# Side-chain replacements in an antibody Fv against a DUF433 protein

The target was a bacterial DUF433 domain-containing protein.

Target sequence: MQNLTRITRNPEVMGGKPCIRGMRVTVGTIVGLMASGHSANDILKAYPYLEEADIYEALAYAAWRAEEIEVLLIRA

Starting Fv, numbered sequentially along each chain: VH: QVQLVQSGAEVKKPGASVKVSCKASGYTSSNRAMHWVRQAPGQGLEWMGYIAAGDDDIKYNEKFRGKATMTSDTSASTAYMELSSLRSDDTAVYYCARYGLLKGALAYWGQGTTVTVSS VL: DIVMTQSPSTLSASVGDRVTITCKASQDISSDVAWYQQKPGKAPKLLISDANNLVSGVPSRFSGSGSGTEFTLTISSLQPDDFATYFCQQDRTSSLTFGQGTKLEIK

Predicted starting complex, target first:
Amino acid sequence: MQNLTRITRNPEVMGGKPCIRGMRVTVGTIVGLMASGHSANDILKAYPYLEEADIYEALAYAAWRAEEIEVLLIRA
Amino acid sequence: QVQLVQSGAEVKKPGASVKVSCKASGYTSSNRAMHWVRQAPGQGLEWMGYIAAGDDDIKYNEKFRGKATMTSDTSASTAYMELSSLRSDDTAVYYCARYGLLKGALAYWGQGTTVTVSS
Amino acid sequence: DIVMTQSPSTLSASVGDRVTITCKASQDISSDVAWYQQKPGKAPKLLISDANNLVSGVPSRFSGSGSGTEFTLTISSLQPDDFATYFCQQDRTSSLTFGQGTKLEIK
């Protein structure tokens, strides 16, 4: 399991949503852009403070959360 | 429709300051970078820097460090650029611009703000 | 900083001509080049992204090519509406730089 060192949660930043390195950019924003068909390069140019690893950690976080949700549904 | 609307033209005396605004409208996330580009009369385009994510990241072209100060007001979807200690060679048109994700380049430009510095 | 050098600085051509504007980068920038058109008194308008990606709504007579250090913008059949100044721009790094511009004058 990769250590997600770039994902942060702070109640004072974006209401505690998972963000990138304490910045006001959420995992949900990045995953949503990827899901809409934007490449990592497109994202990095529009969000020049991001790094390629930030994008892949956001995706990894989302995948981990999706497995957690699936486990809960199975138990129901 | 994404639009960038800048504040009106300014005429200033040397030594004064000016603050140019750029308001984004439409479905534009405030956490994308807003770039500032200057164009002196009869000259080319010159990148001044960007401000992103509600002041989370600001990068200046070294040439404009100390001359320009970039800020933003996320609740108003507005970016600002203040020019201090104005000189006659600060006379230029100042543009804000933002990347278009589908287009992969500076797809959205403000109309430009003319700053004239004269005695 | 990555220096972008355009040539020629001024280009005179007739309607219907094929024109080519060249931009050279001071280092390898892959295909991270955009081209802009600017008419007097107006903001720049994006024409081409990523060296050769024609932006939606831009006439098909415009095309871009190149990679590495040398890039071209081509107008296959010059129209009166194409009178403008053209700029290349690199975004290989987050410190953007523009070429000095090419003024296209139509005879």
């Amino acid at each position: 399991m990769q250590n997600l060192t770039r994902i942060t949660r702070n109640p004072e930043v974006m209401g505690g949503k998972p963000c990138i390195r304490g910045m006001r950019v959420t995992v949900g924003t990045i995953v949503g852009l990827m899901a809409s068909g934007h490449s990592a390069n497109d994202i990095l140019k529009a969000y020049p403070y991001l790094e390629e690893a930030d994008i892949y950690e956001a995706l990894a976080y989302a995948a981990w959360r999706a497995e957690e949700i699936e486990v809960l549904l199975i138990r129901a | 429709q994404v639009q960038l609307v800048q504040s009106g033209a300014e005429v200033k005396k040397p030594g004064a300051s000016v603050k140019v605004s750029c308001k984004a409208s439409g479905y534009t996330s405030s956490n994308r970078a807003m770039h500032w580009v200057r164009q002196a009369p009869g000259q080319g385009l010159e990148w001044m820097g960007y401000i992103a994510a509600g002041d989370d990241d600001i990068k200046y072209n070294e040439k404009f460090r100390g001359k320009a100060t970039m800020t933003s007001d996320t609740s108003a979807s507005t970016a600002y650029m203040e020019l201090s200690s104005l000189r006659s060679d600060d006379t230029a048109v100042y543009y804000c611009a933002r990347y278009g994700l589908l287009k992969g380049a500076l797809a959205y430009w403000g109309q430009g703000t003319t700053v004239t510095v004269s005695s | 900083d990555i220096v972008m050098t355009q040539s020629p600085s001024t280009l005179s051509a007739s309607v219907g001509d094929r024109v080519t504007i060249t931009c050279k980068a001071s280092q390898d920038i892959s295909s991270d080049v955009a081209w802009y058109q600017q008419k007097p008194g107006k903001a720049p308008k994006l024409l081409i992204s990523d060296a050769n990606n024609l932006v939606s709504g831009v006439p098909s007579r415009f095309s871009g090519s190149g990679s590495g250090t040398e890039f071209t913008l081509t107008i296959s059949s010059l129209q009166p509406d194409d009178f403008a100044t053209y700029f290349c721009q690199q975004d290989r790094t987050s410190s953007l730089t523009f070429g000095q511009g090419t003024k296209l004058e139509i005879k």

Every structure, gain, loss and tie described here was computed rather than measured.

## 1. VH A52F and A53F

With VH A52F and A53F, engagement with the target was predicted to be impaired. Both CDR-H2 alanines had rested against target Y49, and the candidate could not be placed reliably. Two phenylalanines may have been too bulky there, though neither was tried alone.

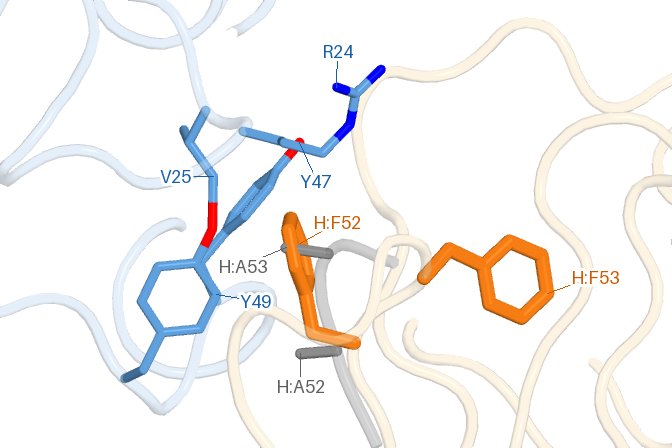
VH A52F and A53F near target R24, V25, Y47 and Y49, with old side chains gray, new ones orange and target residues blue. These views use one predicted model apiece and draw its polar contacts as dashes; the description keeps to bonds found in a majority of the models.

## 2. VH Y99H and L101T

The replacement pair VH Y99H and L101T underperformed the baseline in the predictions. In CDR-H3, Y99 had lain against target K45 and A46, and L101 against target L33, H38 and A46. No dependable binding geometry emerged. Smaller, more polar side chains plausibly covered this patch less well, but their effects could not be separated.

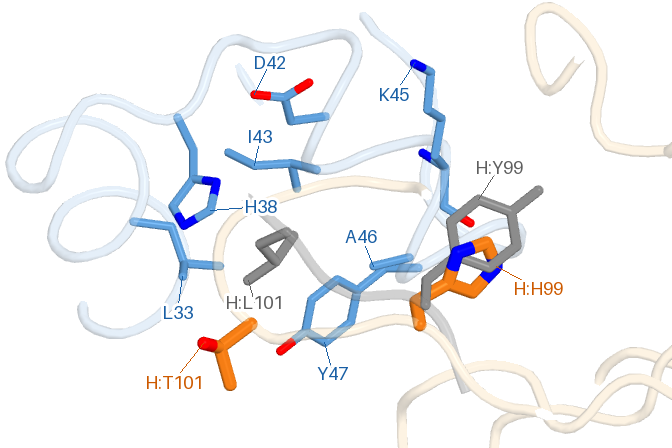
VH Y99H and L101T with target L33, H38, D42, I43, K45, A46 and Y47.

## 3. VH N31D

Predicted affinity after VH N31D was essentially unchanged, so the baseline stayed. This CDR-H1 residue lost its contact with target V25 but kept the one with Y47 and its backbone hydrogen bond to Y49. A main-chain bond can survive a swap between similarly shaped side chains, which may explain the tolerance.

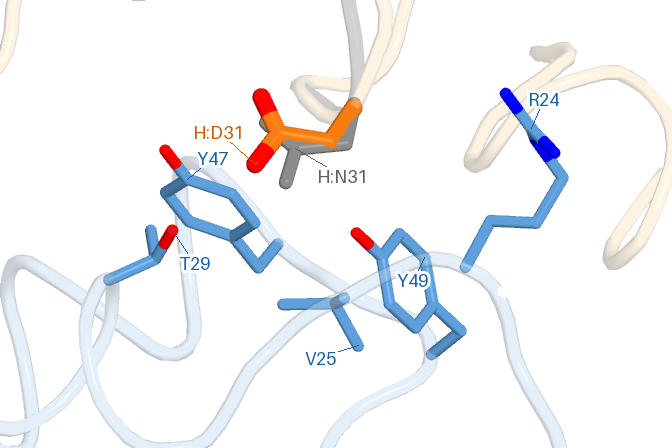
VH N31D among target R24, V25, T29, Y47 and Y49.

## 4. VL D32T and D50T

The candidate with VL D32T and D50T was computationally classed as affinity-reducing. These aspartates, in CDR-L1 and CDR-L2, had each formed a salt bridge with target K45, and the new complex was uncertain. Neutral threonines would remove any repulsion between VL D50 and target D42, but losing both bridges probably cost more.

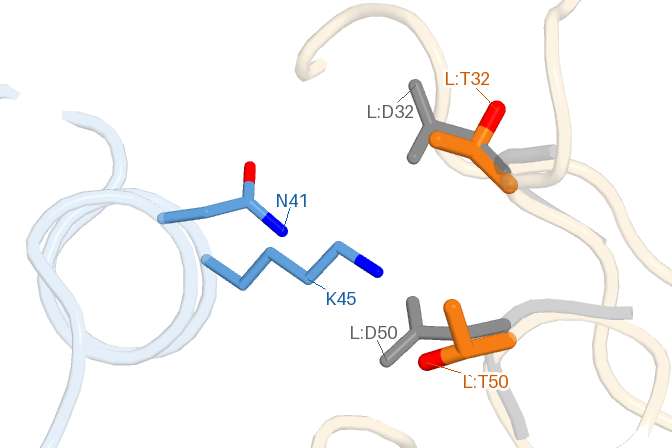
VL D32T and D50T beside target N41 and K45.

## 5. VH I58K

VH I58K seemed to leave modelled affinity about where it was and was not kept. Neither side chain made a lasting target contact from this CDR-H2 position, which likely explained why adding a charge mattered so little.

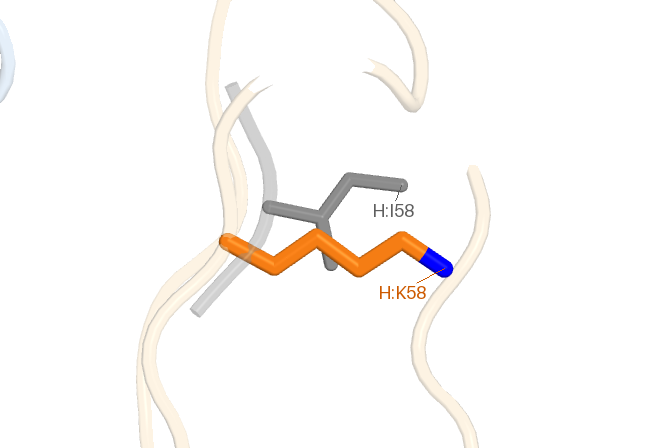
VH I58K, with no target residue near enough to draw.

## 6. VH Y99S

Once the binder took on VH Y99S, its engagement was expected to be severely impaired. The tyrosine had covered target K45 and A46, whereas the serine candidate had no trustworthy placement. Serine retains a hydroxyl but has neither the ring nor its reach, suggesting that this CDR-H3 position needed a broad packing surface.

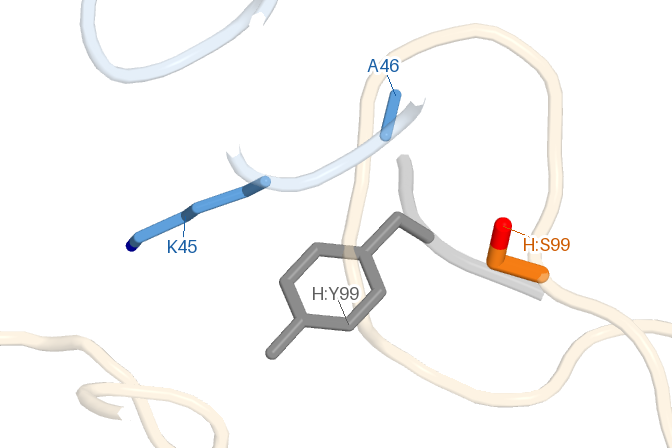
VH Y99S next to target K45 and A46.

## 7. VH S29W and R32M

Together, VH S29W and R32M were predicted to outperform the baseline, and both were carried forward. In CDR-H1, S29 had only grazed target Y47, and W29 found no consistent partner. VH M32 lay against target A46 and Y47, as the arginine had. Elsewhere, VL D32 gained packing against target K45, while VH N31 lost target V25 and VH L101 lost target L33.

Uncharged methionine may have suited a methyl group and an aromatic ring better than arginine did, but neither replacement could be credited alone.

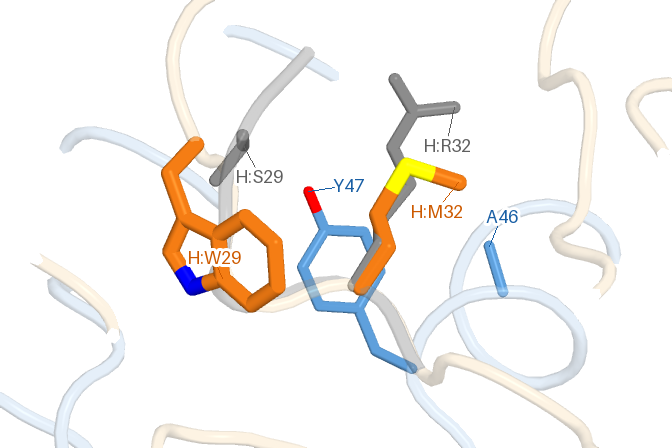
VH S29W and R32M with target A46 and Y47.

## 8. VL D91F

Computed affinity after VL D91F was sharply reduced. The CDR-L3 aspartate had both touched target K45 and formed a salt bridge with it. With phenylalanine, the binding arrangement was unresolved. A bulky, neutral ring was presumably a poor substitute for a carboxylate beside that lysine.

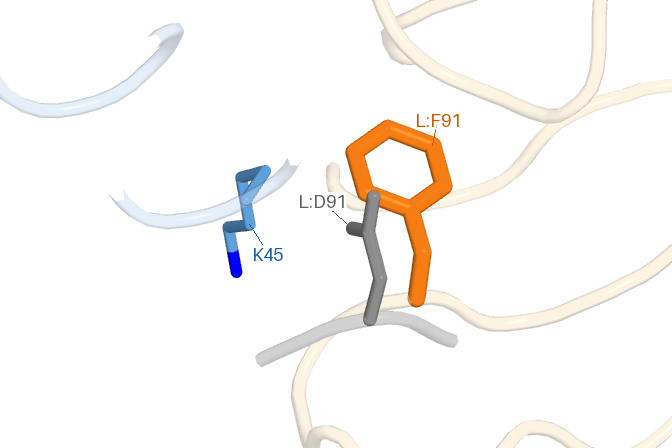
VL D91F beside target K45.

## 9. VH L101R

The VH L101R candidate was predicted to be affinity-reducing. At this CDR-H3 position, leucine's packing against target A46 gave way to a backbone hydrogen bond to target H38. VH L102 also gained contact with that histidine, while VH D56 lost its hydrogen bond to the target R24 backbone. The gains apparently did not repay those losses and the cost of bringing a charge to a largely nonpolar patch.

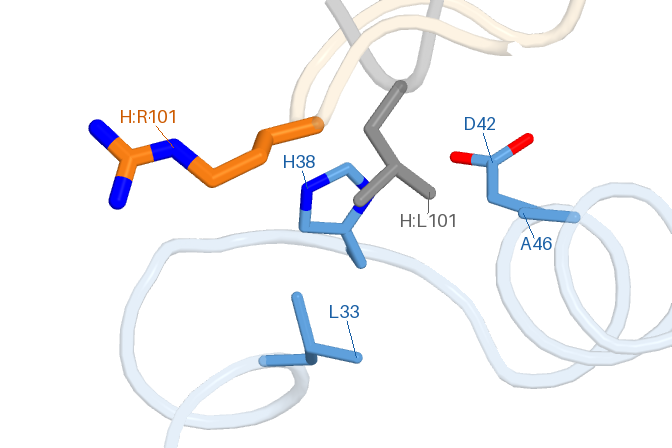
VH L101R near target L33, H38, D42 and A46.

## 10. VH D57I

It appeared that VH D57I left predicted affinity higher, and it joined the baseline. The CDR-H2 aspartate had touched target Y49, while isoleucine reached both Y49 and M23. A hydrocarbon side chain probably suited these neighbors better than a carboxylate, which is costly to strip of water.

Nearby contacts shifted too. VH D55 gained contact with target M23 and a hydrogen bond to the target R24 backbone, to which VH N31 and D56 lost theirs. Target Y49 gained a hydrogen bond from VH N31 but lost contact with VH A53.

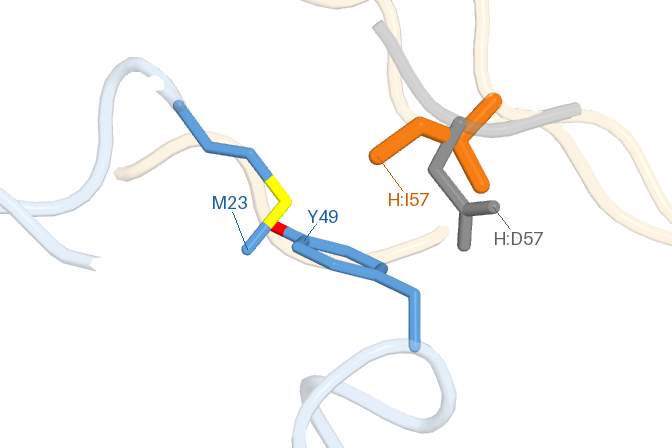
VH D57I with target M23 and Y49.

## 11. VH S30R and Y99H

With VH S30R and Y99H, engagement was predicted to be roughly preserved, and neither was adopted. In CDR-H1, R30 lacked the backbone hydrogen bond that serine had made to target Y47. VH H99 still covered target K45 and A46 and added a hydrogen bond to the K45 backbone, while VL D32 gained packing against the same lysine.

Histidine's ring could apparently stand in for tyrosine's here, although opposing effects may have cancelled. That cast suspicion on VH L101T in candidate 2, but the baselines differed.

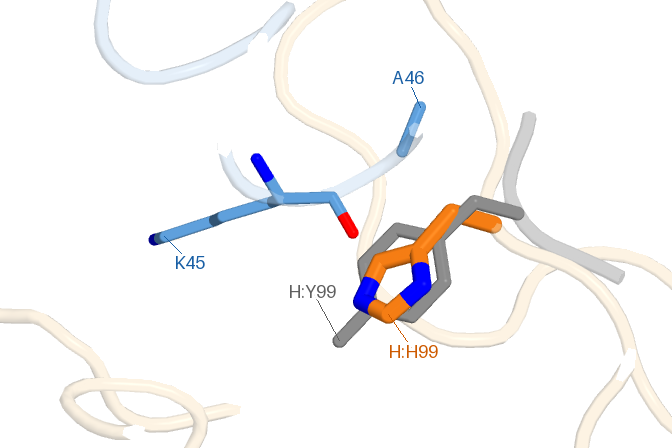
VH Y99H alongside target K45 and A46.

## 12. VH G104R

The replacement VH G104R approximately matched the baseline in the predictions and was left out. Glycine had made no persistent contact from CDR-H3, whereas arginine reached target D42. Despite the opposite charges, they touched without forming a salt bridge, perhaps too little to matter.

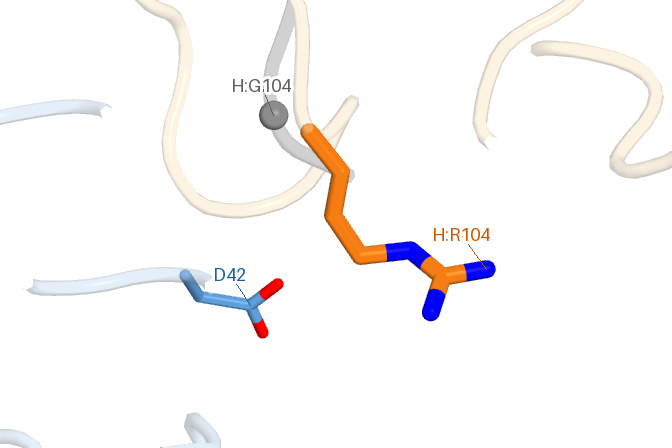
VH G104R near target D42.

## 13. VH W29D

Modelled affinity after VH W29D was improved, making this candidate the baseline. Where tryptophan had lacked a steady partner, the CDR-H1 aspartate leaned against target Y47 and hydrogen-bonded to it. VH N31 also gained packing against target Y47, as did VL D32 against target K45. A short hydrogen-bond acceptor seemed to suit the tyrosine better than a large ring did.

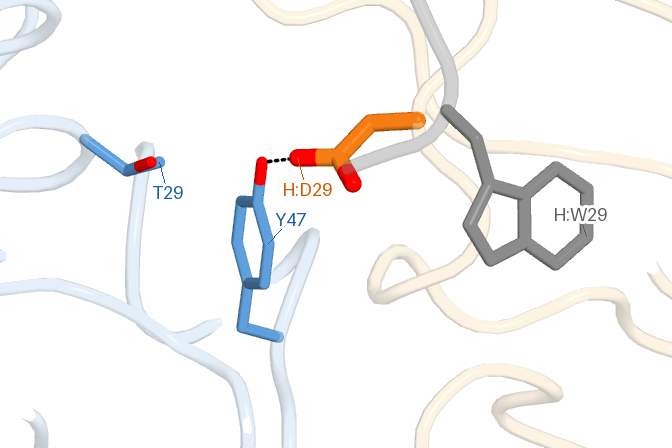
VH W29D with target T29 and Y47.

## 14. VH A33G

The predictions classed VH A33G as affinity-reducing. The main-chain hydrogen bond from this CDR-H1 position to target A46 survived, but contact with target P48 disappeared with the methyl group. Elsewhere, VH N31 gained a hydrogen bond to the target R24 backbone, VL D32 gained one to target N41, and VH L101 reached target L33. The lost proline contact, or glycine's greater flexibility, may have outweighed these additions.

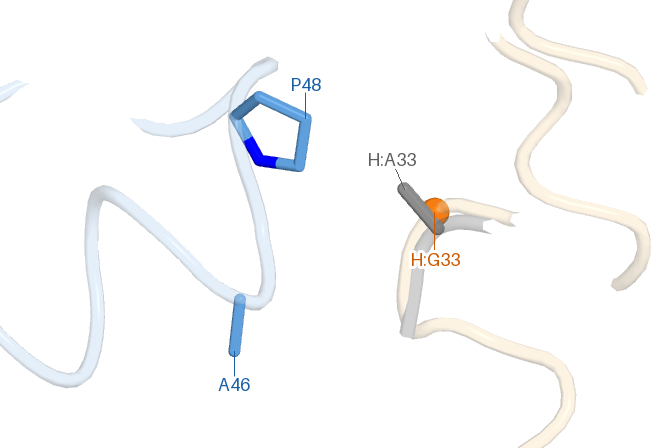
VH A33G beside target A46 and P48.

## 15. VH D55Y

VH D55Y seemed to leave computed affinity lower. The CDR-H2 aspartate had rested against target M23 and R24 and hydrogen-bonded to the R24 backbone. Tyrosine kept all of this, added packing against target V25 and Y49, and bonded to the V25 backbone as well. The contacts therefore did not explain the decline.

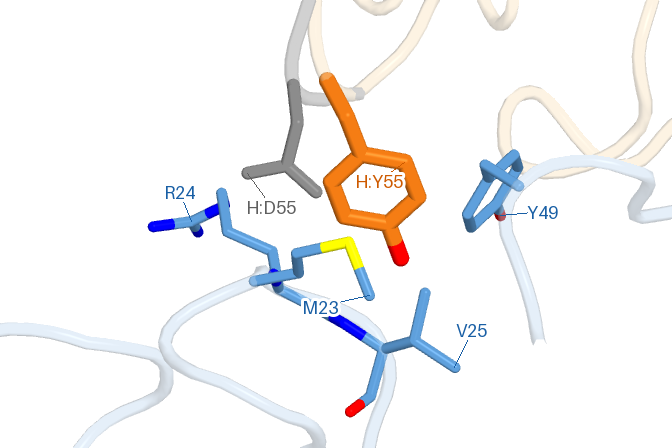
VH D55Y among target M23, R24, V25 and Y49.

## 16. VH I57T and Y99D

When the binder took on VH I57T and Y99D, its engagement was predicted to be greatly impaired. VH I57 had contacted target Y49, and VH Y99 target K45 and A46, but the candidate yielded no credible complex. Losing the ring at VH 99 echoed candidate 6, although the smaller, more polar threonine at VH 57 may also have contributed.

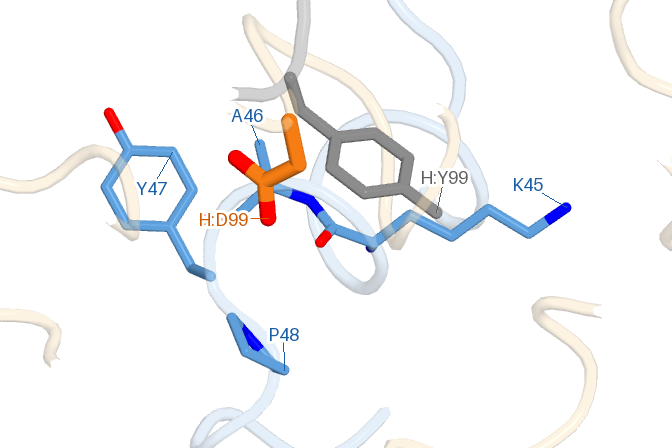
VH Y99D laid onto the baseline's pose, with target K45, A46, Y47 and P48.

## The best design and what the predictions favored

Candidate 13 was the best overall and was predicted to be far better than the start, from which it differed by VH S29D, R32M and D57I.

Final sequence: VH: QVQLVQSGAEVKKPGASVKVSCKASGYTDSNMAMHWVRQAPGQGLEWMGYIAAGDDIIKYNEKFRGKATMTSDTSASTAYMELSSLRSDDTAVYYCARYGLLKGALAYWGQGTTVTVSS VL: DIVMTQSPSTLSASVGDRVTITCKASQDISSDVAWYQQKPGKAPKLLISDANNLVSGVPSRFSGSGSGTEFTLTISSLQPDDFATYFCQQDRTSSLTFGQGTKLEIK

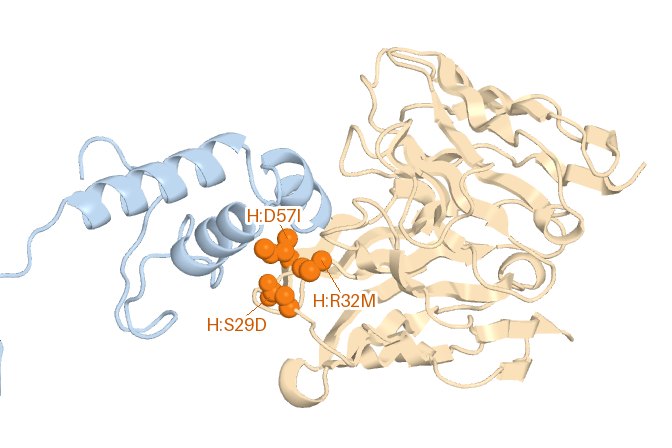
The whole final complex, with the target pale blue, the binder pale orange and the side chains that differ from the start as orange spheres.

The predictions favored a binder built around target K45 through Y49. Target K45 called for acidic partners at VL 91 and at VL 32 and 50, the latter two tested only together. The target K45–A46 surface preferred a ring at VH 99, either tyrosine or possibly histidine, with leucine nearby at VH 101.

Around target Y47, the favored combination was aspartate at VH 29 and methionine at VH 32, though methionine's contribution was never isolated. Target P48 was met by alanine at VH 33 and by VH Y50, which was never varied. Toward target M23, R24 and Y49, the predictions preferred hydrophobic isoleucine at VH 57, aspartate at VH 55 and the small alanine pair at VH 52 and 53.

They argued against stripping the VL acids, removing the ring at VH 99 or the methyl at VH 33, placing arginine at VH 101, and introducing large aromatics at VH 55 or at VH 52 and 53 together. Extra contacts alone did not reliably raise predicted affinity.